# A nanobody against a Sordariomycetidae DRBM domain-containing protein

## The covered surface

The nanobody covers a patch of helix and adjoining loop on a DRBM domain-containing protein from Sordariomycetidae. The patch combines charged and nonpolar side chains with a stretch rich in glycine and serine.

Target sequence: MAYQTWQDKLEDACREVNIAAPIFQIVSDRRGGRTAWSSTVTVYGQAHSARFWYDGKNLHNAKEDAAEVALQWLGQPTGSSASAGSGSSPASSPSTAGAATAAGGRGGW

Starting nanobody: QVQLVESGGALVQPGGSLRLSCAASGFTISKAPARWYRQAPGKEREWVAGMVPIIGSISYEDSVKGRFTISRDDARNTVYLQMNSLKPEDTAVYYCNVGLLKGYWGQGTQVTVSS

Residues are numbered sequentially along each chain, without an antibody numbering scheme. On the target, one helical segment presents Lys9, Asp12, Ala13, Glu16 and Val17, and another presents Leu71, Trp73 and Leu74. Ile19, Tyr44 and the stretch from Gly75 to Ser81 lie in loops.

All structures and outcomes described here come from computation, not from experiment. Each variant is built from and compared with the working design, initially the starting nanobody.

## CDR3 and CDR1 along the helices and loop

The first variant carries Leu101Asp in CDR3, where the leucine rests against target Lys9, Asp12 and Ala13 and hydrogen-bonds through its backbone to Glu16. Predicted binding is reduced, and the mutation is dropped. No reliable placement emerges, plausibly because the new carboxylate is repelled by the target's Asp12 and Glu16.

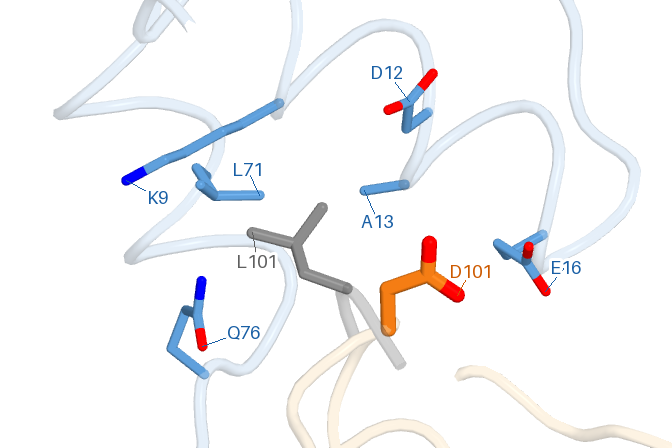
Leu101Asp near target Lys9, Asp12, Ala13 and Glu16, with the old side chain gray, the new one orange and target residues blue. In every panel, a dashed line is a polar contact in that particular model; some don't hold up in repeat predictions, and the text doesn't count them.

Tyr104Asp replaces a CDR3 tyrosine that only grazes target Pro77. This variant is predicted to bind worse and is set aside. Its position on the target is uncertain; a negative charge may be unwelcome here, although the light original contact explains little.

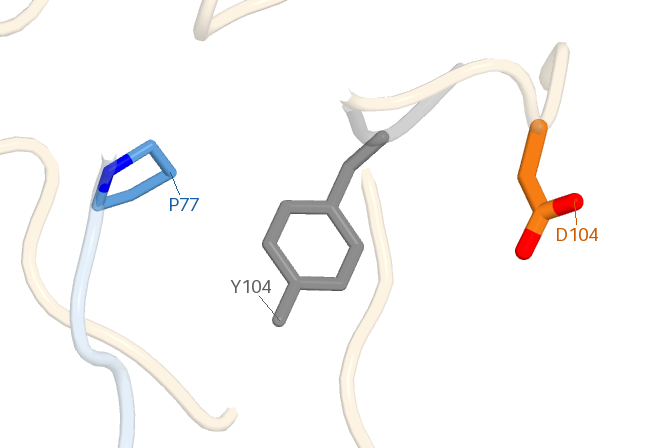
Tyr104Asp, overlaid on the earlier pose, with target Pro77.

Ala32Ser and Arg35Asn in CDR1 come together with Leu100Phe in CDR3. Beforehand, the alanine touches target Pro77, the arginine forms a salt bridge with Glu16, and the leucine meets Ala13 and Leu74. The modelled interaction gets weaker, so none is kept. The complex cannot be modelled with confidence, and loss of the charge pair is only one possible cause among the mutations.

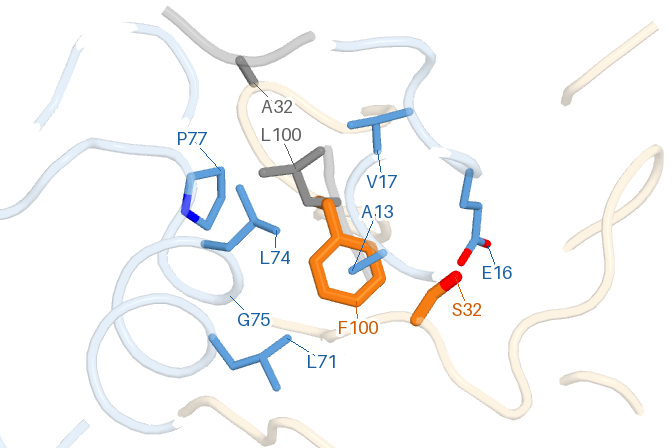
Leu100Phe and Ala32Ser with target Ala13, Leu74 and Pro77.

Gly99Asn adds a side chain at a CDR3 position with no consistent target contact. It is expected to hurt and is not retained. No dependable binding mode is found, perhaps because the loop needs glycine's small size or backbone freedom.

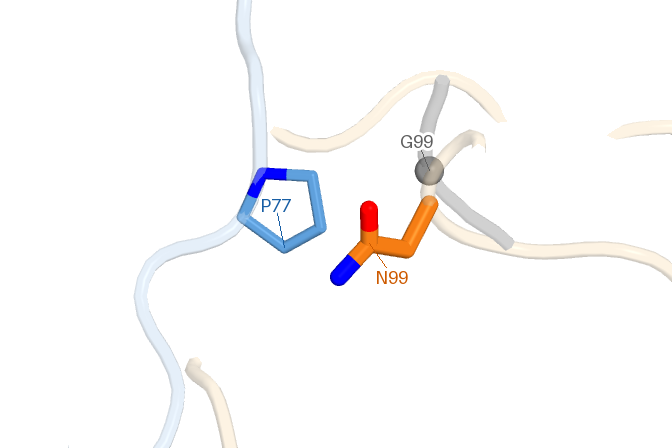
Gly99Asn, overlaid on the earlier pose, with target Pro77.

## CDR2 and the nonpolar patch

Ile54Val shortens a CDR2 side chain lying against target Trp73 and Leu74. Predicted binding is improved, and this variant becomes the working design. Valine keeps both partners while the nanobody adjusts its position, suggesting that a smaller branched group seats more comfortably.

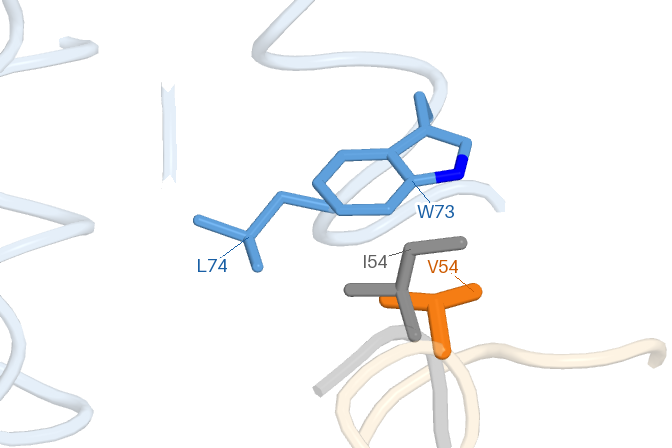
Ile54Val with target Trp73 and Leu74, the old binder overlaid on the new pose.

The next variant combines Ala34Trp in CDR1 with Val52Tyr and Val54Met in CDR2. The alanine has no regular target partner, Val52 touches target Val17 and Trp109, and Val54 touches Trp73 and Leu74. Predicted binding is greatly reduced, and the set is discarded. No trustworthy complex results; the added bulk may crowd the interface or the nanobody itself, but no single mutation can be blamed.

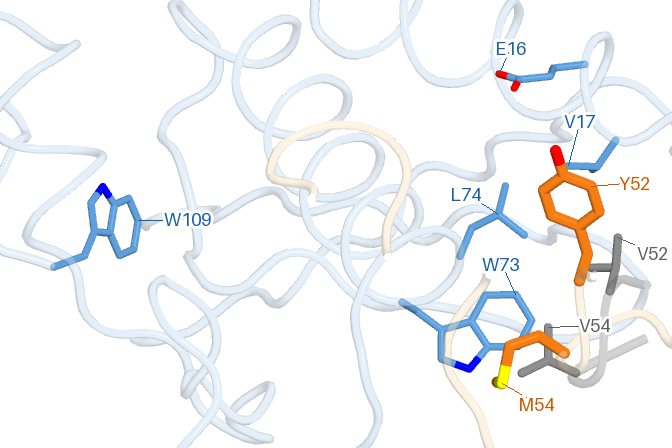
Val54Met and Val52Tyr with target Val17, Trp73, Leu74 and Trp109.

Ile55Leu changes the branching of a CDR2 residue in contact with target Tyr44. Predicted binding is essentially unchanged, so isoleucine stays. With some repositioning of the nanobody, leucine also reaches target Val17, Ile19, Trp73 and Leu74, showing that more contacts need not bring a computed gain.

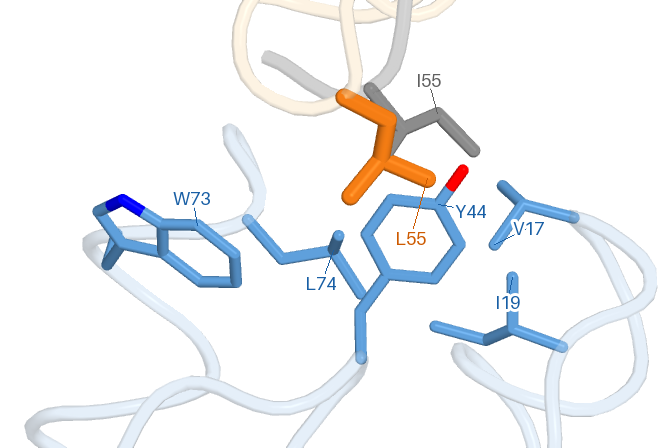
Ile55Leu among target Val17, Ile19, Tyr44, Trp73 and Leu74.

## CDR2 and CDR3 around target Glu16 and Val17

Gly50Leu in CDR2 accompanies Leu101Asn and Lys102Asn in CDR3. The glycine brushes target Trp109, Leu101 retains its contacts with target Lys9, Asp12, Ala13 and Glu16, and the lysine has no lasting partner. The modelled interaction gets stronger, and all three enter the working design.

In the adjusted complex, binder Leu50 meets target Val17. Binder Asn101 lies against target Lys9 and hydrogen-bonds to its backbone and to Gln76, while the backbones of Asn101 and Asn102 both bond to target Glu16. Binder Thr28 also gains a main-chain hydrogen bond with target Thr78. A neutral amide plausibly suits position 101 by offering hydrogen bonds without aspartate's charge, but the credit belongs to the set.

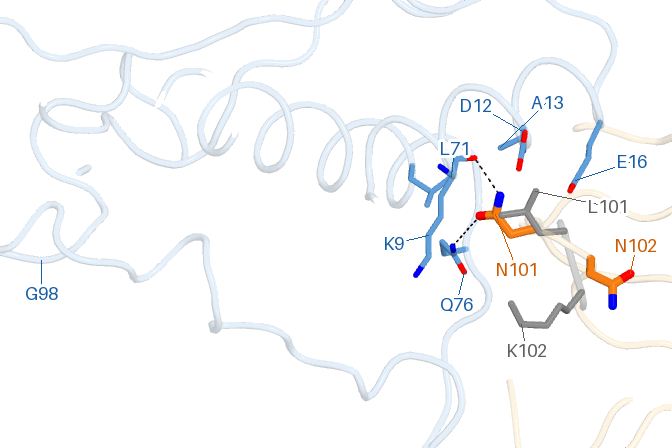
Leu101Asn and Lys102Asn with target Lys9, Glu16 and Gln76.

Ile55Leu is tested in this new background, where the isoleucine touches target Tyr44 and Trp73. The variant is predicted to bind about as well and is not adopted. Leucine adds target Ile19 and Leu74, and binder Leu100 reaches target Gln76, but the bond between binder Thr28 and target Thr78 disappears. These changes may offset one another.

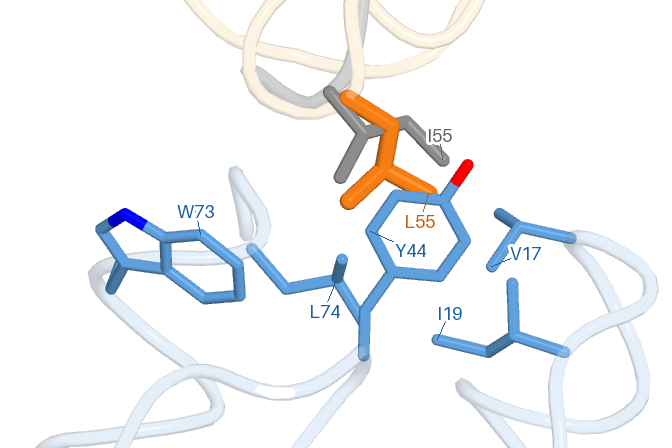
Ile55Leu among target Ile19, Tyr44, Trp73 and Leu74.

Arg35Leu removes a CDR1 arginine that at this stage hydrogen-bonds to the backbone of target Glu16. Predicted binding falls, and arginine is retained. The nanobody docks differently, with the leucine against target Tyr44 and Trp73. The arginine's long polar side chain probably helps to fix the orientation.

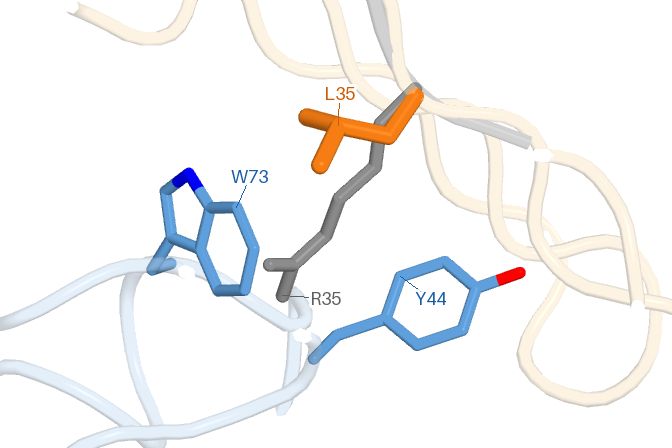
Arg35Leu with target Tyr44 and Trp73, the old binder overlaid on the new pose.

## CDR1 and CDR3 around target Gly75

Leu100Ser shrinks the CDR3 residue that contacts target Ala13, Leu74 and Gly75. The modelled interaction holds steady, leaving the working design as it is. As the nanobody resettles, serine keeps target Ala13 and makes a main-chain hydrogen bond with Gly75. Binder Ala32 also reaches target Gly75, while binder Asn102 loses its bond to target Glu16. The new contacts may compensate for those lost.

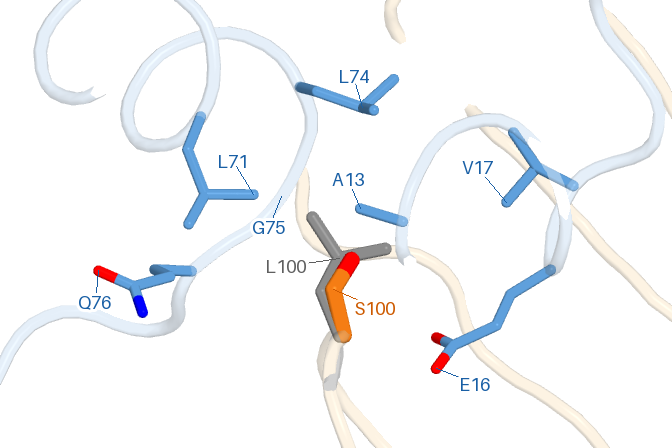
Leu100Ser with target Ala13, Leu74 and Gly75.

Pro33Val replaces a CDR1 proline that sits against target Val17 and Gly75. It is expected to help and joins the working design. Valine preserves both contacts and adds a main-chain hydrogen bond with target Gly75, probably using the backbone NH that proline lacks. The backbone of binder Leu100 gains a bond to target Gln76, although binder Asn102 loses its bond to target Glu16.

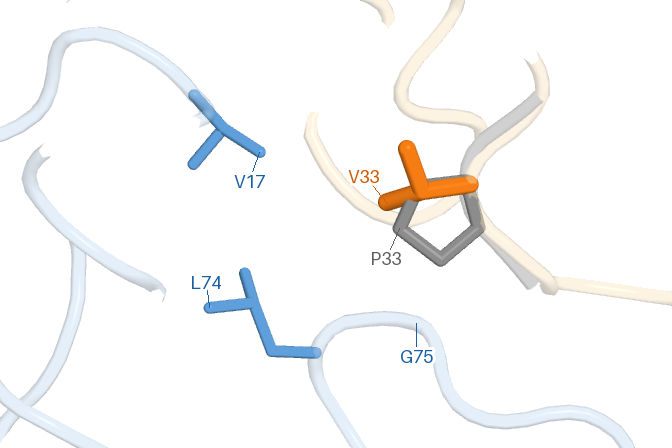
Pro33Val with target Val17, Leu74 and Gly75, the old binder overlaid on the new pose.

Leu100Asn alters a residue that now touches target Ala13, Glu16, Leu71, Leu74 and Gly75, besides its backbone bond to Gln76. This variant is predicted to bind much worse and is abandoned. Its placement is unreliable. Since serine is tolerated in the earlier background, polarity alone is an incomplete explanation; the larger amide may be harder to bury, or the site may have tightened after Pro33Val.

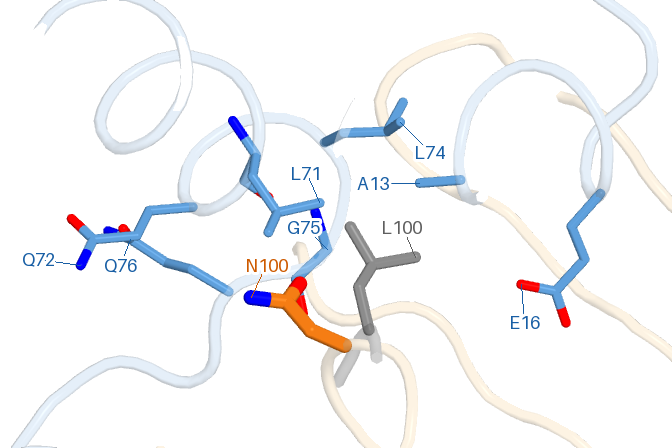
Leu100Asn with target Ala13, Glu16, Leu71, Leu74, Gly75 and Gln76.

## The target loop around Pro77 and the nearby helix

Tyr104Asn removes a CDR3 ring now resting on target Pro77. Predicted binding hardly changes, and tyrosine remains. Asparagine makes only a faint contact with that proline, so the ring appears dispensable, and aspartate's earlier penalty more likely reflects its charge.

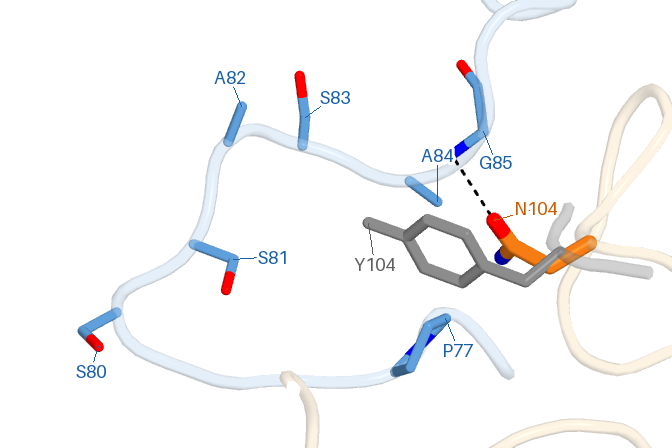
Tyr104Asn with target Pro77, Ser80 and Ser81.

Gly99Ser places a small side chain where the CDR3 glycine skims target Gly75, Gln76 and Pro77. The modelled interaction gets far weaker, so glycine is kept. As with asparagine, no convincing complex forms, suggesting that this position lacks room for a side chain or needs a backbone shape peculiar to glycine.

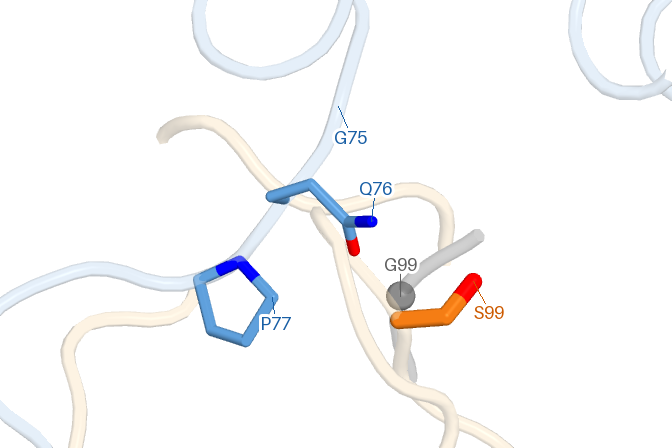
Gly99Ser, overlaid on the earlier pose, with target Gly75, Gln76 and Pro77.

Thr28Ala and Arg35Leu in CDR1 are combined with Leu50Phe in CDR2. The threonine shares a main-chain hydrogen bond with target Thr78, the arginine forms a salt bridge with Glu16, and the leucine lightly touches Glu16 and Val17. Predicted binding drops sharply, and the mutations are rejected. The docking is uncertain. Arg35Leu probably contributes, given its earlier effect alone, but the other two cannot be assessed separately.

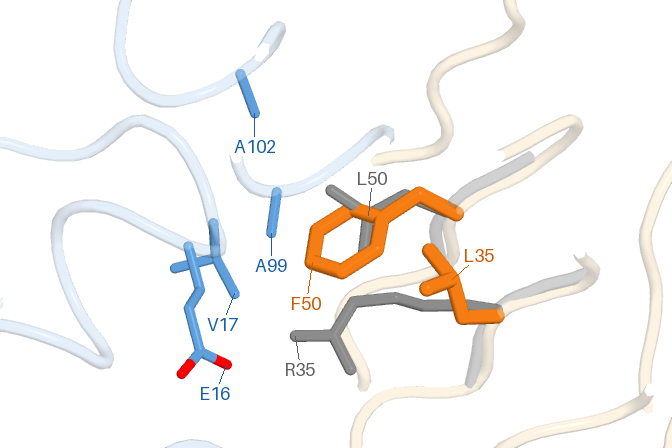
Leu50Phe and Arg35Leu, overlaid on the earlier pose, with target Glu16 and Val17.

## The complete interface

The best design overall carries Pro33Val, Gly50Leu, Ile54Val, Leu101Asn and Lys102Asn. It is predicted to bind far better than the starting nanobody, and its interface is modelled with confidence.

Final nanobody: QVQLVESGGALVQPGGSLRLSCAASGFTISKAVARWYRQAPGKEREWVALMVPVIGSISYEDSVKGRFTISRDDARNTVYLQMNSLKPEDTAVYYCNVGLNNGYWGQGTQVTVSS

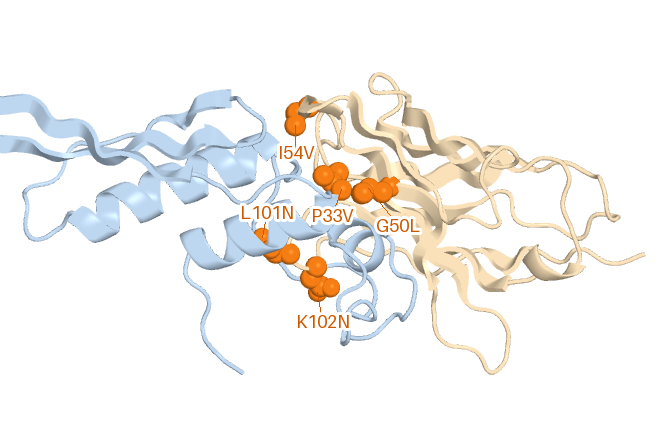
The whole final complex, with the target pale blue, the binder pale orange and side chains that differ from the start as orange spheres.

On the target's first helical segment, the predictions favor binder Arg35 paired with Glu16. They are compatible with a neutral hydrogen-bonding residue at binder position 101, beside target Lys9, though asparagine is tested only in combination. Compact aliphatic side chains cover the nonpolar surface: binder Val52 against target Val17, Val54 against Trp73 and Leu74, and isoleucine or leucine at 55 against Tyr44. Binder Leu100 bridges the helical segments, although serine is tolerated in one background.

Along the target loop, the predictions favor backbone pairing, notably binder Val33 with target Gly75, accompanied by bonds from binder Leu100 to target Gln76 and from binder Thr28 to target Thr78. Binder Phe27, Ala32 and the replaceable Tyr104 surround target Pro77, and glycine is preferred at binder position 99. The binder changes they disfavor are aspartate at 101 or 104, asparagine at 100, a side chain at 99, loss of Arg35, and simultaneous enlargement of positions 34, 52 and 54.